Side-chain changes in a minibinder against a DUF3775 domain-containing protein

The target is a DUF3775 domain-containing protein from Gammaproteobacteria: MNRQQALQQIIAFGEQRDTAVSALAKFGWDPSFEVISVDSQALILVLTKYLSGVIDADDLELWANFIECRDELEYSDIEGYIYALADPELMGGISLANIEKMLTVLC

The starting design is a 75-residue minibinder: SRVEAVQSLIRRLISAFFYGEVSDETARDLLDLRRRHAALPPEDLPPALVNRYAFVTRLMEHSDHPAVQAVLAAQ

The two are predicted to dock like this:
């Protein structure tokens, strides 16, 4: 699994996410990396996985923190959503009701 | 700092829109945010703050609370 494949698994919260996290930890800094845009489609995918029970609130928080901390990832289009998800204890906690509201604003 | 005050208002507003209840206090906080943001020099605005401020405007547009709609209309 290469760097780009690993990042895409984590962005999508895919079935190979745990493998991708382990692979990514073994890569050194690469100053020639291509920036990957994380847009509303990626966000809608993981919010839908939360609503269907595939991932939980801790997974969403972990996902948002990952997006926020990676230099390879550009997320300006969804900045406010990432900010809302990255520290739910400060913001008020992640629930089905508030994620449904988030999807309403997105769509 | 003045920037921190704006960031704190944005956090409270996002919390009200997604995690809490929208109320007349939300509308007062929106007006306070507008005033404080307008008082900041553009060079003092981090890109994340600019994006989060724009996000609050989008949240206002999706609220049906009359006091919030009045703030939106009063630009």

All structures and outcomes described here come from computation, and none has been measured.

The first mutant carries Phe18→His in helix 1 of the binder, and predicted affinity falls sharply relative to the starting design. Phe18 rests against the target's Lys101, Met102 and Val105, whereas the mutant cannot be placed reliably. Histidine is probably too small and polar for this largely nonpolar patch.

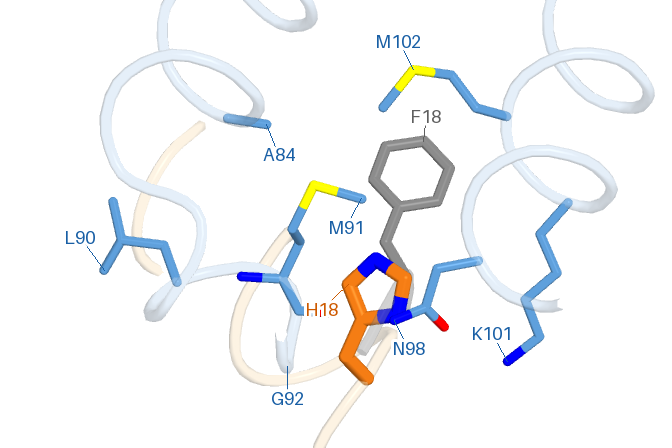
Phe18→His, with the old side chain gray, the new one orange and target residues, including Met91, Lys101 and Met102, blue. These views use one predicted model apiece and draw its polar contacts as dashes; the text counts only contacts that most of the models share.

Combining Phe55→Ser and Leu59→Ser in helix 3 also brings a large fall in predicted affinity. Phe55 lies against target Gly80 and Tyr81, and Leu59 against target Val105. Two serines would cover little of that surface, although their contacts are uncertain and their effects cannot be separated.

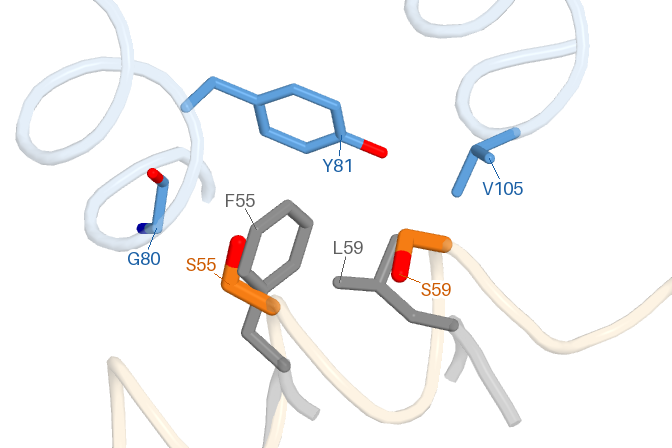
Phe55→Ser and Leu59→Ser, overlaid on the earlier pose beside target Gly80, Tyr81 and Val105.

With Arg11→Met and Arg58→Phe, predicted affinity falls, though less severely. Arg11 in helix 1 touches target Leu90 and Met91, and Arg58 in helix 3 touches target Val105. Hydrophobic replacements might seem to suit such partners, but no dependable binding mode emerges, and the original contacts do not explain why.

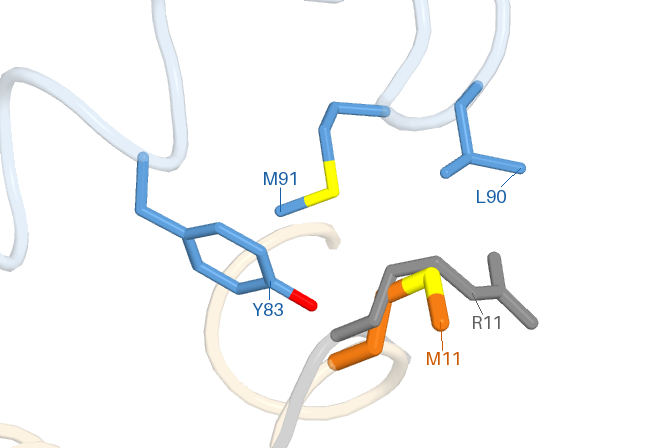
Arg11→Met near target Tyr83, Leu90 and Met91.

Pairing Ile14→Val with Phe55→Ile makes predicted affinity fall steeply. Ile14 in helix 1 meets target Tyr83 and Met91, while Phe55 covers target Gly80 and Tyr81. The new complex is uncertain, but both replacements are nonpolar and smaller, suggesting lost reach at one or both sites.

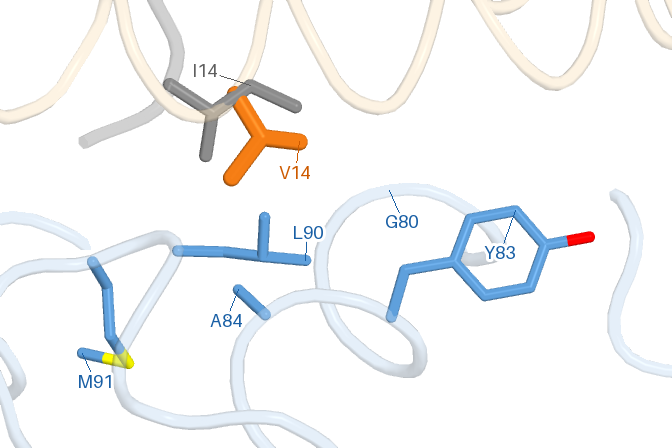
Ile14→Val among target Tyr83, Ala84, Leu90 and Met91.

Phe55→Val alone is enough for predicted affinity to fall far below the start. The ring that lay on target Gly80 and Tyr81 is gone, and the binder has no clear placement. Glycine leaves the helix backbone exposed, and a flat ring plausibly covers it better than a short, branched side chain.

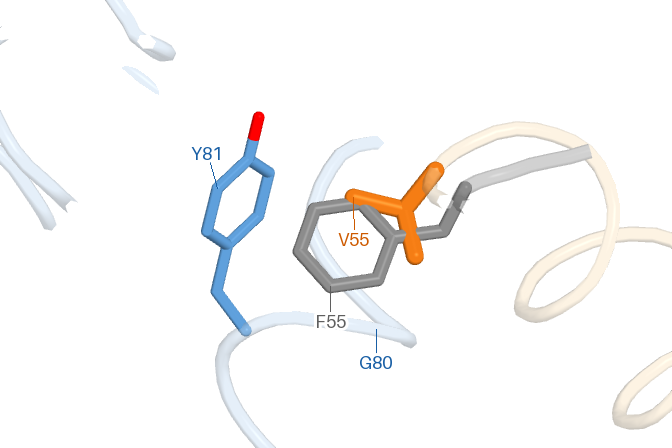
Phe55→Val beside target Gly80 and Tyr81.

Predicted affinity again falls sharply with Phe18→Asn. Its contacts cannot be assigned with confidence, but a short polar amide is unlikely to replace a phenyl ring against target Met102, Val105 and the hydrocarbon stem of Lys101.

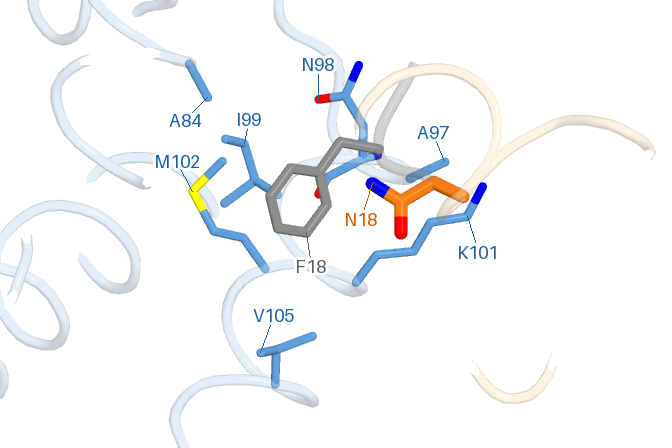
Phe18→Asn, overlaid on the earlier pose near target Asn98, Lys101, Met102 and Val105.

The next mutant joins Gln7→Phe to Arg58→Ile, and its predicted affinity falls a long way. Gln7 in helix 1 only grazes target Tyr83, and Arg58 leans on target Val105. Added bulk at the first site or lost length at the second could be responsible, and the uncertain model cannot distinguish them.

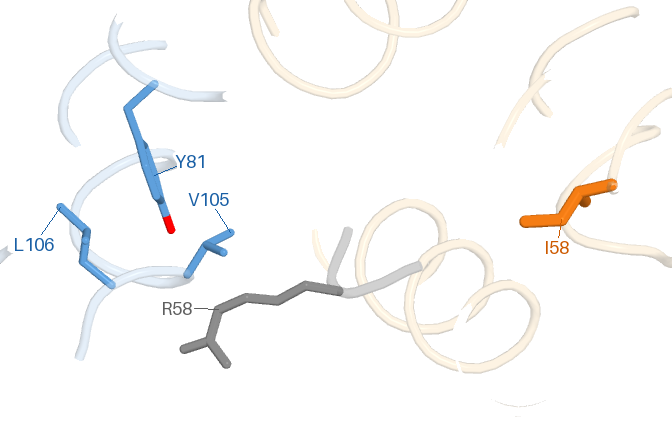
Arg58→Ile, overlaid on the earlier pose near target Tyr81, Val105 and Leu106.

A large fall in predicted affinity follows Phe18→Pro. Proline removes the ring that meets target Lys101, Met102 and Val105, and no convincing complex forms. Lacking a backbone amide hydrogen, it may also disturb helix 1.

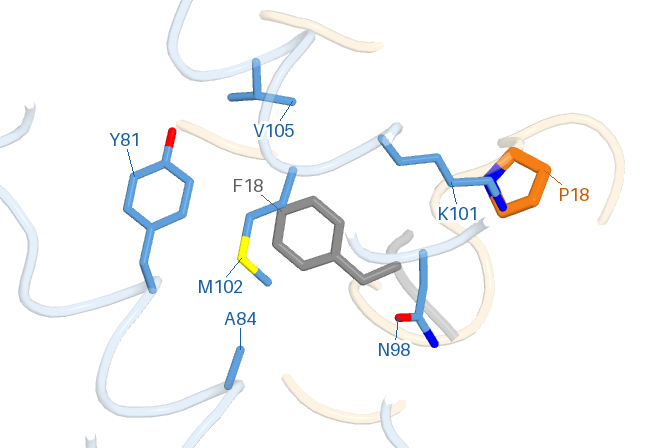
Phe18→Pro, overlaid on the earlier pose near target Lys101, Met102 and Val105.

When Arg11→Trp accompanies Phe55→Ser, predicted affinity falls steeply. Tryptophan adds bulk where arginine met target Leu90 and Met91, and serine would uncover target Gly80 and Tyr81. The binder's position is unresolved, but Phe55→Val suggests that losing the ring could suffice.

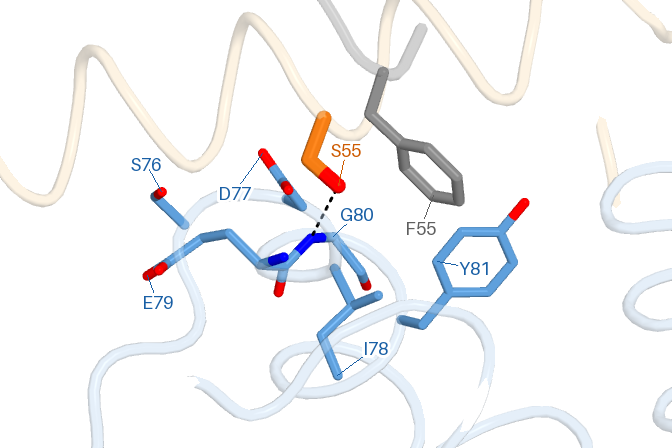
Phe55→Ser beside the target stretch from Ser76 to Tyr81.

Phe18→Arg likewise makes predicted affinity fall sharply. Arginine is long, but it would bring a positive charge beside target Lys101 and onto nonpolar Met102 and Val105. This mismatch is an inference, since the mutant has no trustworthy placement.

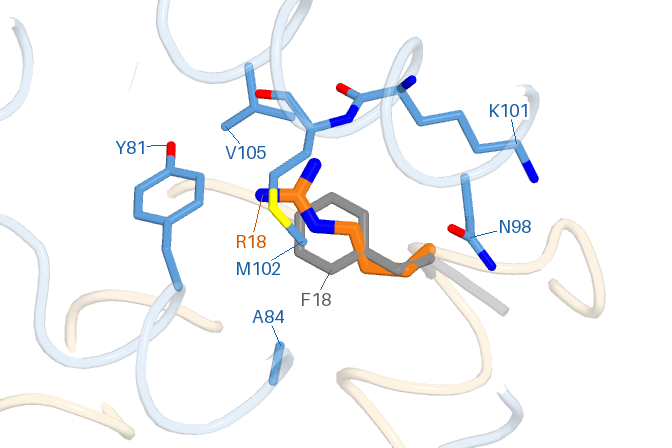
Phe18→Arg, overlaid on the earlier pose near target Asn98, Lys101, Met102 and Val105.

For Arg11→Gly with Phe55→His, the fall in predicted affinity is large. Glycine offers no side chain to target Leu90 and Met91 and may loosen the helix, while histidine offers a more polar ring to target Gly80 and Tyr81. Either could contribute to the poorly defined complex.

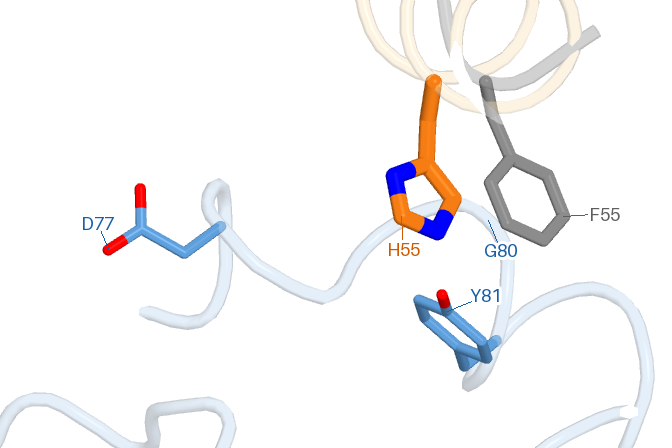
Phe55→His, overlaid on the earlier pose near target Asp77, Gly80 and Tyr81.

Predicted affinity falls heavily with Phe18→Gln and Arg52→Val. Arg52 in helix 3 forms a salt bridge with target Glu79 and lies along target Tyr83. The new contacts are unclear, but valine cannot supply that charge, and glutamine removes the Phe18 ring as well. The starting design remains the best design so far.

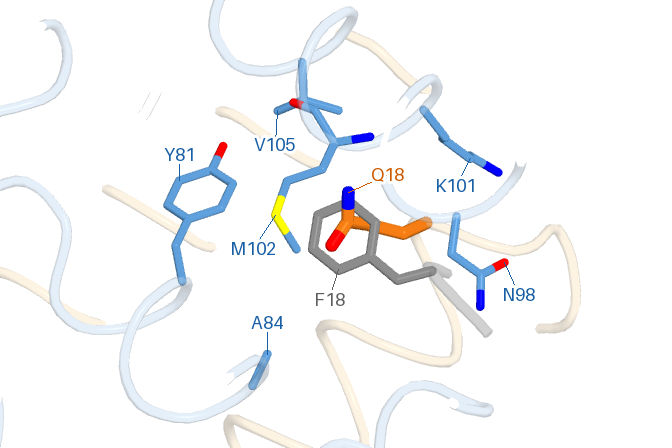
Phe18→Gln near target Asn98, Lys101, Met102 and Val105.

With Arg34→Leu in helix 2, predicted affinity rises sharply. Neither residue makes lasting contact with the target, yet the interface adjusts. Arg11 gains a hydrogen bond to target Tyr83, Phe17 meets target Lys101, and Ser15 moves its hydrogen bond from the backbone of target Met91 to that of Leu90. Tyr19 loses contact with target Gly93 and Asn98. Leucine may act indirectly, through the packing of the binder's own helices. This mutant becomes the best design so far.

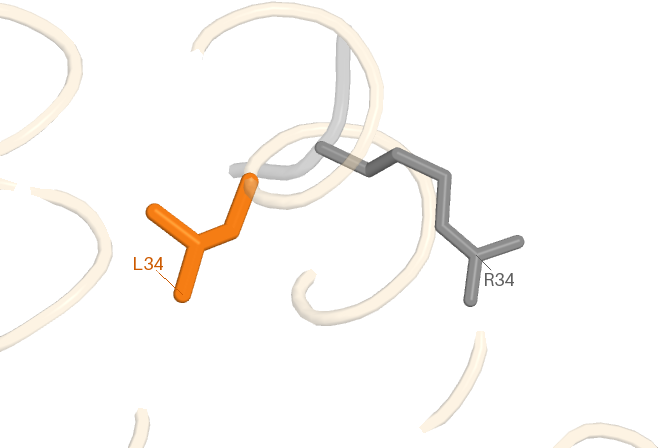
Arg34→Leu, with no target residue close enough to draw.

On that new background, Phe55→Tyr causes a steep fall in predicted affinity. Only a hydroxyl is added to the ring facing target Gly80 and Tyr81, yet the binder loses its well-defined placement. Taken with the valine result, this suggests a site that needs a ring but has little room for an added polar group.

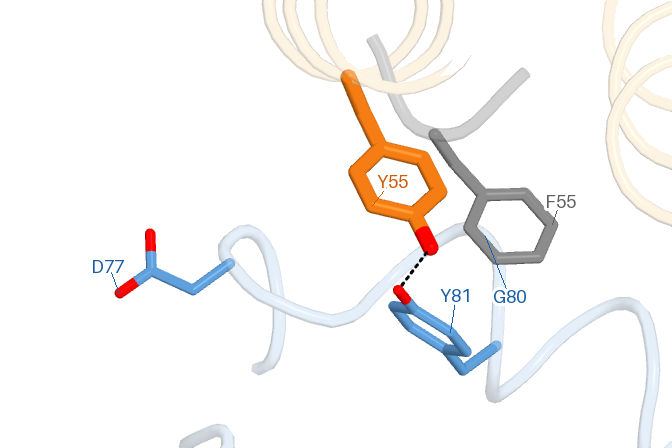
Phe55→Tyr near target Asp77, Gly80 and Tyr81.

Phe18→Val together with Phe55→Tyr also makes predicted affinity fall greatly. In the best design so far, Phe18 sits among target Met91, Asn98, Lys101 and Met102, a space valine would probably underfill. The mutant's pose is unreliable, and because tyrosine alone is so damaging, valine's share is unknown.

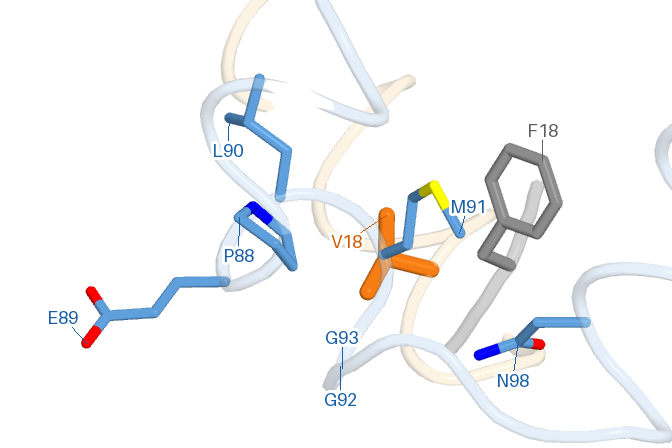
Phe18→Val, overlaid on the earlier pose near target Leu90, Met91, Gly92 and Asn98.

Predicted affinity rises with Ser23→Thr in a binder loop. Neither side chain engages the target consistently, so contacts do not explain the gain, although the extra methyl might steady the loop. The change is kept alongside Leu34.

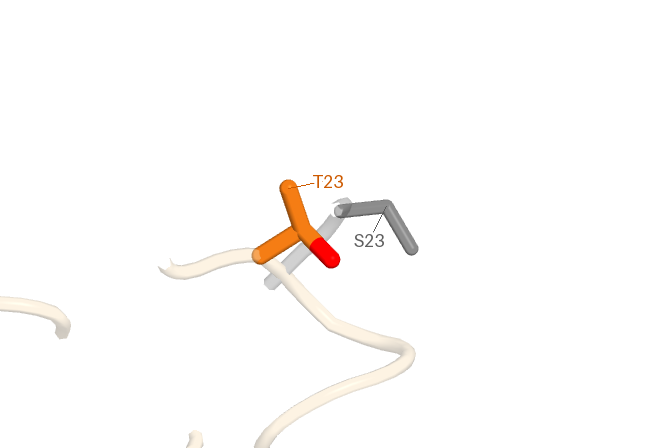
Ser23→Thr, with no target residue near enough to show.

Ala5→Val in helix 1 and Val56→Ala in helix 3 come together, and predicted affinity rises again. Neither position holds a target contact before or after, and binder His62 loses one with target Thr104. Altered packing within the binder is possible, but neither change can be credited alone. Both are carried forward.

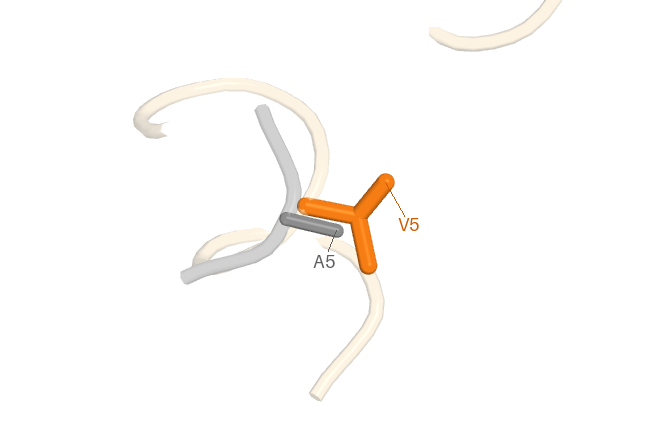
Ala5→Val, with no target residue within drawing range.

Under Ala48→Asp in helix 3, predicted affinity falls far below that of the best design so far. Ala48 just brushes target Glu79, whereas aspartate keeps no stable contact and the binder shifts. Arg11 loses its hydrogen bond and packing with target Tyr83 and its salt bridge with target Asp87. Arg11 and Ser15 now touch target Met91, with Ser15 hydrogen bonding to its backbone. Repulsion between the new carboxylate and Glu79 is a likely cause, and alanine is retained.

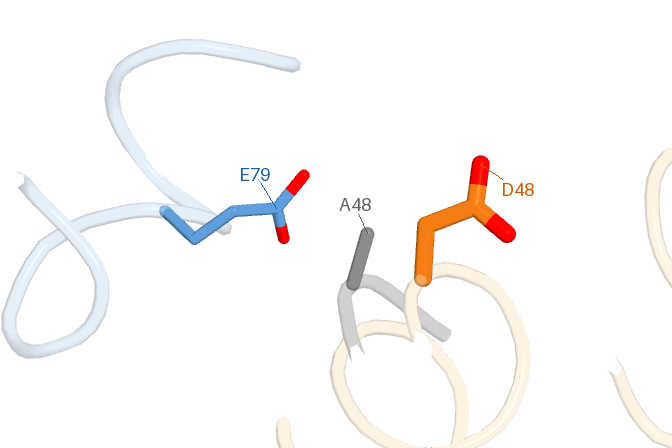
Ala48→Asp beside target Glu79.

The best design overall carries Ala5→Val, Ser23→Thr, Arg34→Leu and Val56→Ala, with a confidently modelled interface and predicted affinity far above the start. Its sequence is: SRVEVVQSLIRRLISAFFYGEVTDETARDLLDLLRRHAALPPEDLPPALVNRYAFATRLMEHSDHPAVQAVLAAQ

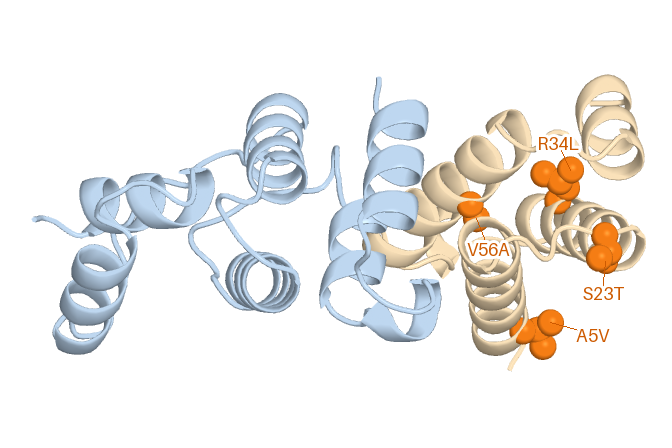
The final complex, with the target pale blue, the binder pale orange and side chains that differ from the start as orange spheres.

Against this target, the predictions favor an interface built from binder helices 1 and 3, with phenylalanine at positions 18 and 55. Phe18 fits among target Met91, Asn98, Lys101 and Met102, and Phe55 covers target Gly80 and Tyr81. Around them, the favored model pairs the positive charges of Arg11 and Arg52 with target Asp87 and Glu79, respectively, and sets nonpolar Ile14 against target Tyr83 and Leu90. Ser15 and Tyr19 hydrogen bond to the target backbone, while Phe17, Arg58, Leu59 and His62 gather around target Val105. None of these supporting positions is varied alone, so their requirements are less certain.

The predictions disfavor polar, charged or helix-breaking residues at binder position 18, a smaller side chain or an added hydroxyl at 55, and a negative charge at 48. They favor keeping the contact residues intact and refining positions away from the interface, where all the retained changes lie.